Side-chain swaps in an antibody Fv against a Spirochaetaceae HPr domain-containing protein

Target sequence: MEKTSAIIHNEKGIHVRPSGLIFKAIMGYSGTIIVTKDGVDTEINDIISILTLGLGHNCQIEISVNGENEKEMIGILKGLFEKSYEFEEQ

Starting Fv sequence: VH: QVQLVESGGGVVQPGRSLRLSCAASGFTFSSYLMHWVRQTTGKGLEWVAIILQNGDPQYYADSVKGRLTISRDNSKNTLYLQMNSLRVEDTALYYCARGLGAKKGTLLAMDIWGQGTMVTVSS VL: DIQMTQSPSTLSASVGDRVTITCRASQSVDNFLAWYQQKPGKAPNLLIYKADTLESGVPSRFSGSGSGTEFTLTISSLQPDDFATYYCQQALEDITFGQGTRVEIK

This is the structural model for those sequences.
Amino acid sequence: MEKTSAIIHNEKGIHVRPSGLIFKAIMGYSGTIIVTKDGVDTEINDIISILTLGLGHNCQIEISVNGENEKEMIGILKGLFEKSYEFEEQ
Amino acid sequence: QVQLVESGGGVVQPGRSLRLSCAASGFTFSSYLMHWVRQTTGKGLEWVAIILQNGDPQYYADSVKGRLTISRDNSKNTLYLQMNSLRVEDTALYYCARGLGAKKGTLLAMDIWGQGTMVTVSS
Amino acid sequence: DIQMTQSPSTLSASVGDRVTITCRASQSVDNFLAWYQQKPGKAPNLLIYKADTLESGVPSRFSGSGSGTEFTLTISSLQPDDFATYYCQQALEDITFGQGTRVEIK
């Protein structure tokens, strides 16, 4: 099991487009991914579960990944949650 | 019978406000994501906003963010669109639409649509 | 933003014809693609979701195929009720529609 924290830098938050990109990255992953926001755990496994998180600018979350290649997956996820989508950098 | 009925459209001048309503019946309204979609002859169909089952979170198209606000009252089975600072470009037929249920695997597609309410923004 | 481009914009056909409409995405949308039918003065009706799955009550003459960036809607034998405008919609990264394909009587 790997855990990390992430801060949402995107000014518009994790709206429909970033949520779709995150879903694309986890599509077909066999392990379990949990995002913790304000002490509430949500398993993410589809675009709706990601949208349900309601992650705004400067929101802090914990990401946990348990499965094959969990260290690689958690690094990808931290990058995607923290990315600034308005500036198209990184 | 599953039904969505929009109301509240009309003719307004630019800069004014309008509130649209969508009355839902024949299904458990609180179990579904709801959308607003608008249509013009020039641009065709354009997604406007989505609201999750409990009223939070909401998401918007860039063209309307900060001016239009989607909301719902699950006790009244009603979806709303508050439209502020209206522009000529907001002229369209506005539909409310129900998202597909989770069993169908694509919750962002829309299986039930109302007949629409017309909003015209002109001086 | 994923752009959805339909072709043709308008097509003329006769009852009984096989009709094929194409939808192309600017980036892969996997199978997160829906098709809608819209008749004048009416709301869109969902025909197909997940690229190839018919919505309940849709006649079997409609079929969808494709994945990734290229998708087709096929009407195997056009009926009078099928003269309408057809829209594709991607639902993976955003919610965007194609510009529509109008199917007209020849």

The site comprised two helical stretches of the target, one bearing V16, L21, F23 and K24 and the other I47, I48, L51 and T52, together with loop residues including K12, H15, M27 and G54. Antibody residues are marked HC (heavy chain) or LC (light chain) and numbered sequentially along each chain; unprefixed residues belong to the target. Every structure and outcome here came from computation, and none from an experiment.

In the starting model, the heavy chain covered the I47 to G54 stretch and reached K12, H15 and V16, while the light chain lay against L21, F23, K24 and M27. Each design was built on the best design so far and compared with it.

The first design, HC Y59W + HC L107F, was predicted to be strongly deleterious. HC Y59, in CDR-H2, had packed against H15, V16 and L51 and formed a hydrogen bond to the L51 backbone, whereas HC L107, in CDR-H3, had no consistent partner. The variant could not be placed reliably on the target. The contacts cast more suspicion on the tyrosine swap, but this design did not separate the two.

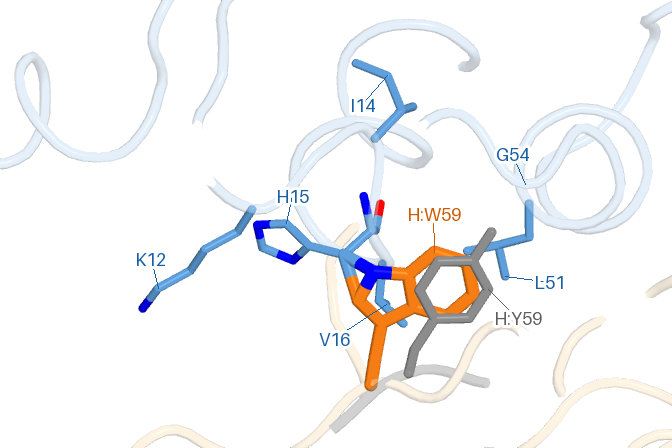
HC Y59W with target K12, I14, H15, V16, L51 and G54, showing the old side chain in gray, the new one in orange and target residues in blue. Dashes in these pictures mark polar contacts in a single prediction; the text counts only contacts that most of the models share.

HC L108Y, in CDR-H3, also had a strongly deleterious predicted effect. The leucine had rested against I47, pairing two aliphatic side chains, and with tyrosine no dependable binding geometry emerged. A larger, rigid aromatic ring may have been too much for the space beside I47.

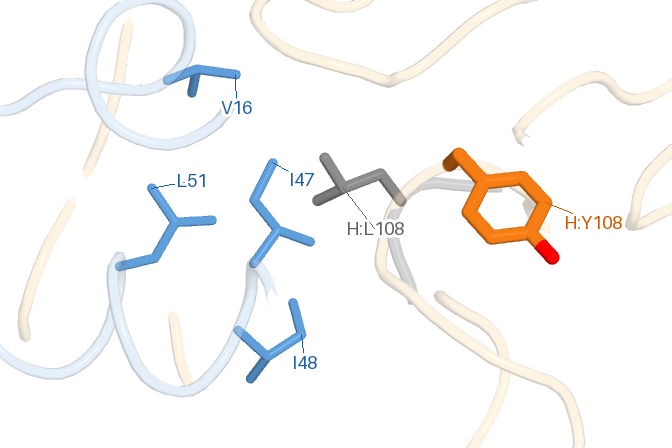
HC L108Y, overlaid on the earlier design's pose, with target V16, I47, I48 and L51.

For LC A91Y, in CDR-L3, the prediction was deleterious. Neither alanine nor tyrosine made a persistent contact with the target, so the contacts did not explain the loss. The added bulk might have disturbed the antibody's own loop packing.

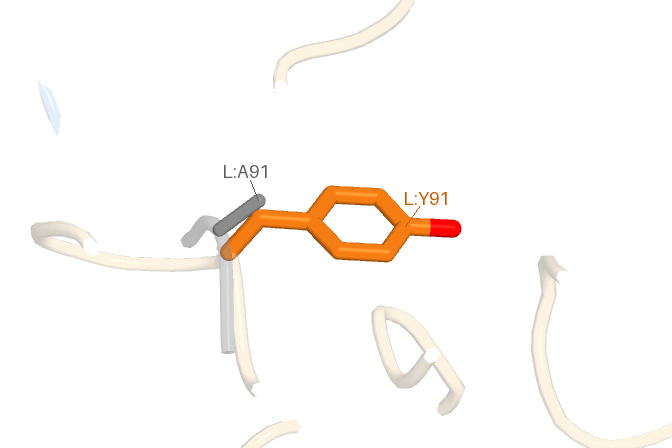
LC A91Y, with no target residue near enough to be drawn.

The neighboring swap LC L92H was predicted to be highly deleterious. LC L92 had lain against F23 and K24, and the histidine variant had no well-defined position on the target. Leucine suits a surface made of a phenyl ring and a lysine's hydrocarbon stem, which the more polar imidazole probably matched less well.

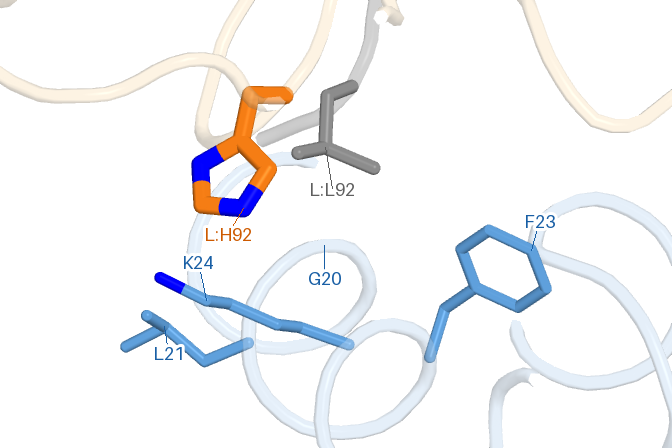
LC L92H with target G20, L21, F23 and K24.

HC Y59R came out as strongly deleterious in the prediction. The complex became too uncertain to assign contacts to the arginine. Although arginine can donate hydrogen bonds, its flexible, charged side chain was presumably a poor substitute for a ring seated among H15, V16 and L51.

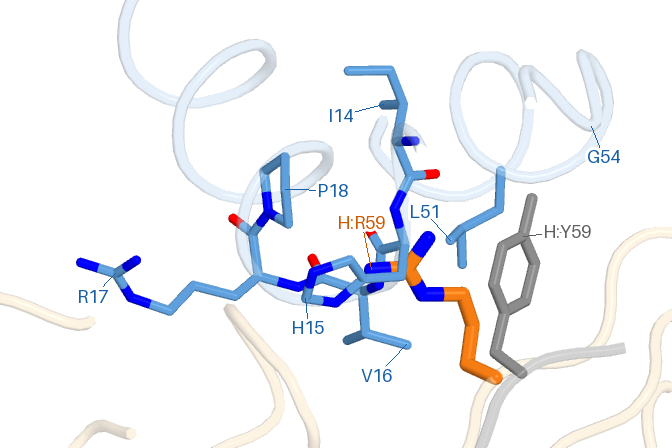
HC Y59R, superimposed on the earlier design's pose, with target I14, H15, V16, R17, P18, L51 and G54.

With HC P57G, in CDR-H2, the predicted effect was again severely deleterious. The proline had fitted against T52 and G54, and no reliable arrangement was found without it. Glycine removes both the ring's packing surface and its restraint on the backbone, and either loss could have unsettled a loop that also carried HC L52 and HC Y59.

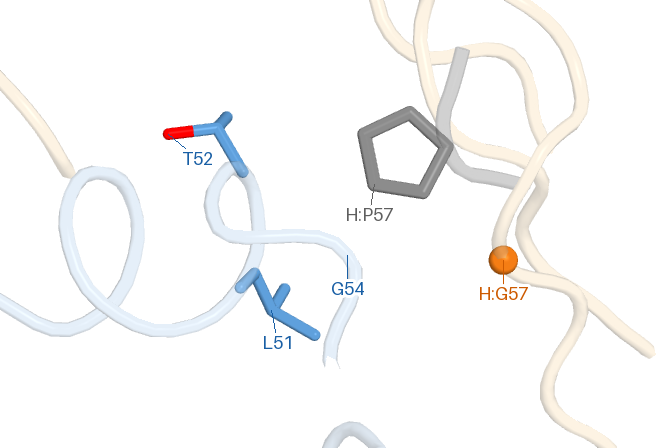
HC P57G with target L51, T52 and G54.

LC D94G, in CDR-L3, was predicted to be beneficial and was carried forward. The aspartate had only grazed V16, and the glycine made similarly faint contact with V16 and R17, so new packing hardly accounted for the gain. Removing a carboxylate from beside a nonpolar valine may have helped, as may the extra backbone freedom.

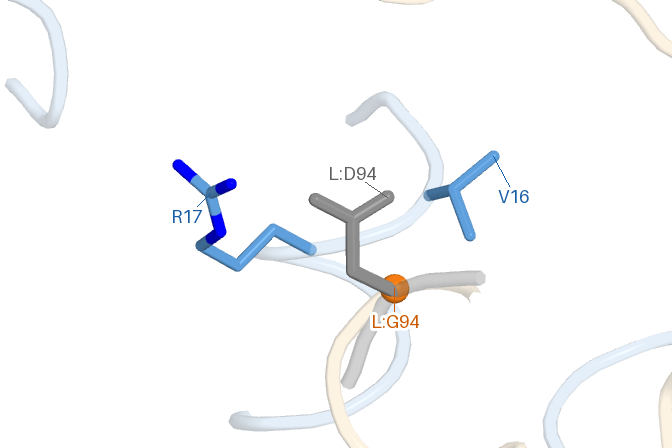
LC D94G with target V16 and R17.

On that background, HC L107E gave a beneficial prediction and joined the best design so far. The leucine had made no lasting target contact, while the glutamate brushed I48. So light a touch left the reason unclear. Possibly the glutamate's methylene groups could approach I48 while its charged tip stayed in water.

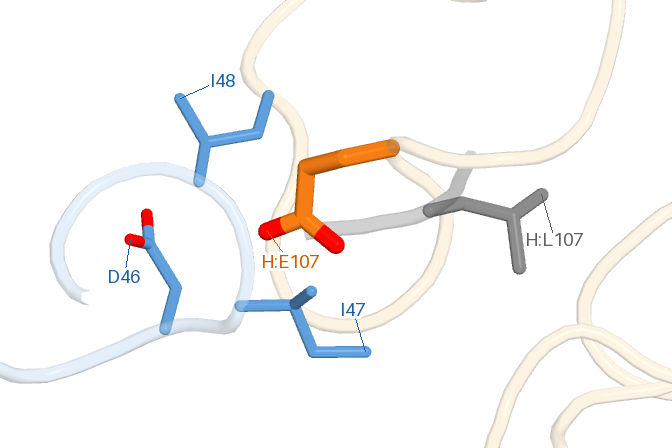
HC L107E with target D46, I47 and I48.

The pair LC S28K + LC L92G was predicted to be strongly deleterious. In CDR-L1, LC S28 had scarcely reached K24, and the lysine replacing it made a backbone hydrogen bond to that residue. Meanwhile LC G92 lost the leucine's packing against F23 and K24, only skimming G20, L21 and K24. That loss was the likelier cause, in keeping with LC L92H, although a new positive charge near K24 could also have contributed.

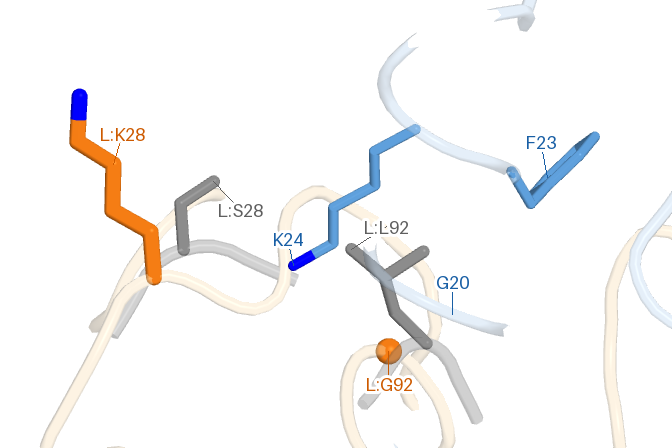
LC S28K + LC L92G with target G20, F23 and K24.

HC Y59I + LC S28T likewise had a large deleterious effect in the model. No trustworthy placement remained from which to read new contacts. Isoleucine keeps hydrophobic character but has neither the tyrosine's ring nor a side-chain donor for the L51 backbone. This seemed more consequential than adding a methyl group to the peripheral LC S28, though neither swap was tested alone.

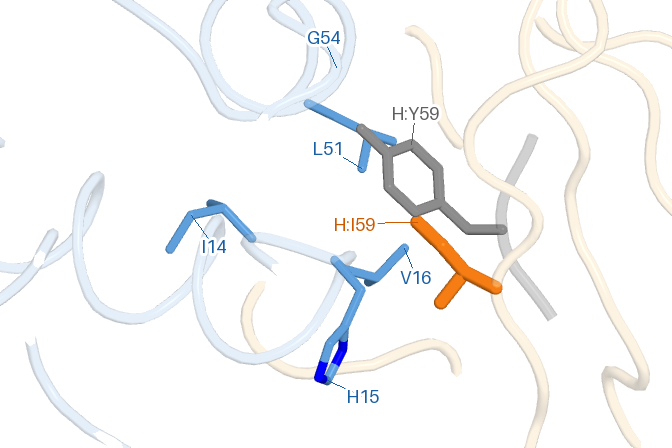
HC Y59I with target I14, H15, V16, L51 and G54.

LC T53N, in CDR-L2, was predicted to be neutral and was not retained. Neither residue engaged the target consistently, and exchanging one small polar side chain for another outside the contact surface apparently mattered little.

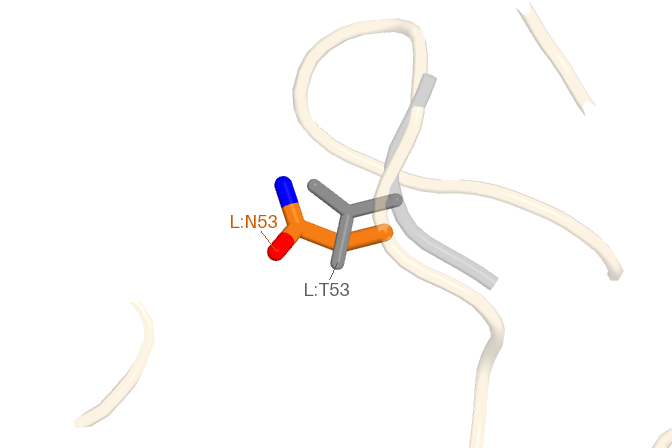
LC T53N, with no target residue within drawing distance.

HC N54G + HC E107L was computed to be deleterious. HC position 54, in CDR-H2, had no regular target contact as either asparagine or glycine, while restoring HC L107 removed the light touch on I48. The result agreed with the earlier preference for glutamate, seen when HC L107E was made alone, but an effect of the glycine on loop shape could not be excluded.

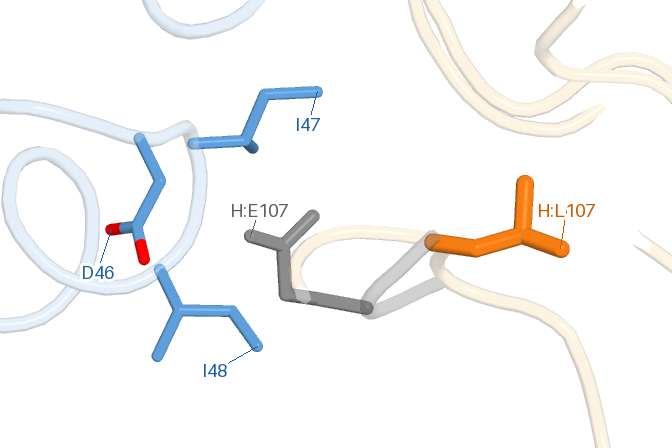
HC E107L with target D46, I47 and I48.

HC Y59W, this time on its own, was predicted to be strongly deleterious. Tryptophan kept the contacts with H15 and L51 and the hydrogen bond to the L51 backbone, and it added I14 and G54, but it lost V16. Reaching new residues and preserving the hydrogen bond were therefore not enough. Taken with the arginine and isoleucine designs, this suggested that the position depended on tyrosine's particular shape, which allowed it to meet V16 and the L51 backbone at once.

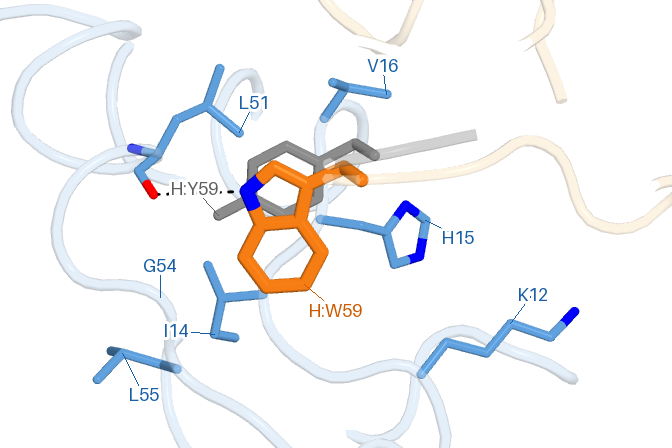
HC Y59W with target K12, I14, H15, V16, L51, G54 and L55.

For HC L33V + LC D30E, the prediction was beneficial, and both swaps were kept. In CDR-H1, the smaller valine preserved the leucine's packing against I48. In CDR-L1, glutamate retained the aspartate's contact with M27 and also lay against K24. Its extra methylene plausibly supplied the reach, and an acidic group suits the neighborhood of a lysine, although no salt bridge was seen for it. The gain could not be assigned to either swap separately.

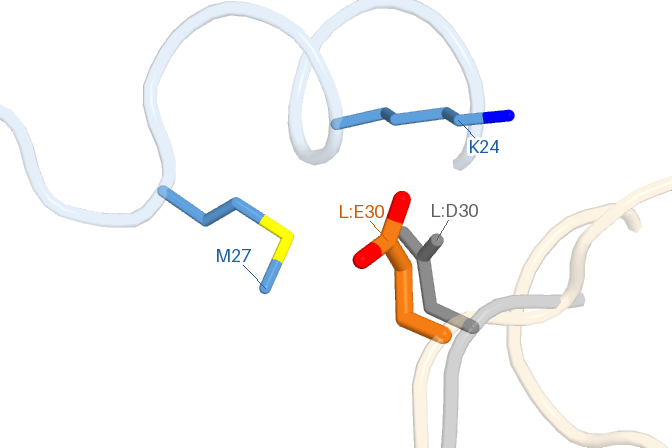
LC D30E with target K24 and M27.

HC L52A + LC E93R was predicted to be severely deleterious. HC L52, in CDR-H2, had covered L51 and T52, while LC E93, in CDR-L3, had packed against L21 and formed a salt bridge with K24. The variant's position on the target was left uncertain. Alanine would give up most of the leucine's nonpolar surface, and arginine would set a positive charge opposite K24, so either or both could have been responsible.

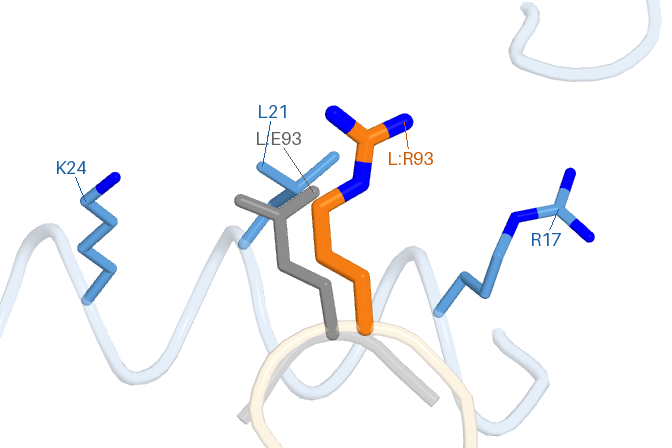
LC E93R, overlaid on the earlier design's pose, with target R17, L21 and K24.

HC L108W yielded a strongly deleterious prediction. Where leucine had sat against I47, tryptophan gave no dependable model of the complex. Since tyrosine had fared the same way, the position appeared to tolerate large aromatic side chains poorly.

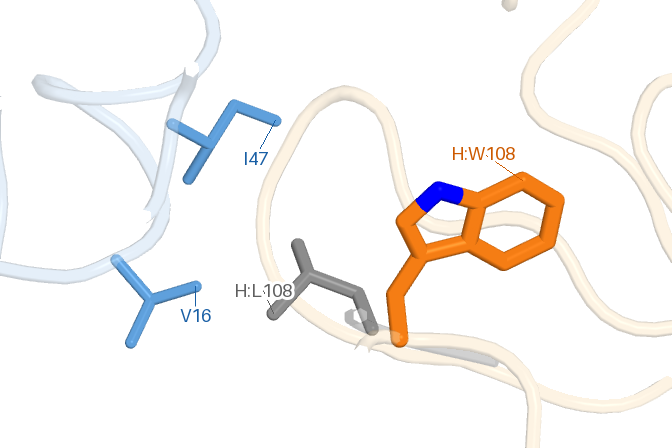
HC L108W, superimposed on the earlier design's pose, with target V16 and I47.

The best design overall was HC L33V + HC L107E + LC D30E + LC D94G. Together these swaps were predicted to be strongly beneficial relative to the start, and the interface was modelled with confidence.

Final Fv sequence: VH: QVQLVESGGGVVQPGRSLRLSCAASGFTFSSYVMHWVRQTTGKGLEWVAIILQNGDPQYYADSVKGRLTISRDNSKNTLYLQMNSLRVEDTALYYCARGLGAKKGTELAMDIWGQGTMVTVSS VL: DIQMTQSPSTLSASVGDRVTITCRASQSVENFLAWYQQKPGKAPNLLIYKADTLESGVPSRFSGSGSGTEFTLTISSLQPDDFATYYCQQALEGITFGQGTRVEIK

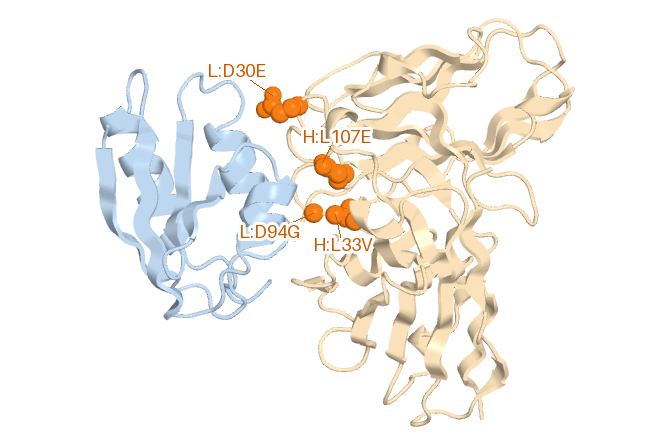
The whole final complex, with the target in pale blue, the Fv in pale orange and the side chains that differ from the start as orange spheres.

Against this target, the predictions favored keeping a closely fitted, largely nonpolar core. That meant tyrosine at HC 59 for H15, V16 and L51, including the backbone hydrogen bond, proline at HC 57 for T52 and G54, leucine at HC 108 for I47, and leucine at LC 92 for F23 and K24. An aliphatic side chain at HC 52 over L51 and T52 and an acidic one at LC 93 opposite K24 also appeared useful, though they were only changed together. Framework HC W47 against V16, the salt bridge from framework HC D62 to K12, and LC F32 against F23 and M27 completed the interface but were never varied.

The predicted gains came from modest changes around that core: glycine at LC 94, glutamate at HC 107, and valine at HC 33 combined with glutamate at LC 30. In the final model HC E107 packed against I48 but also lay near the like-charged D46, so its benefit was no evidence of charge pairing. The predictions argued against putting large aromatic rings at HC 108 or LC 91, replacing HC Y59 even with another aromatic residue, reducing a packing side chain to glycine, or making LC 92 more polar. With less certainty, because those swaps came in pairs, they also disfavored bringing positive charge toward K24.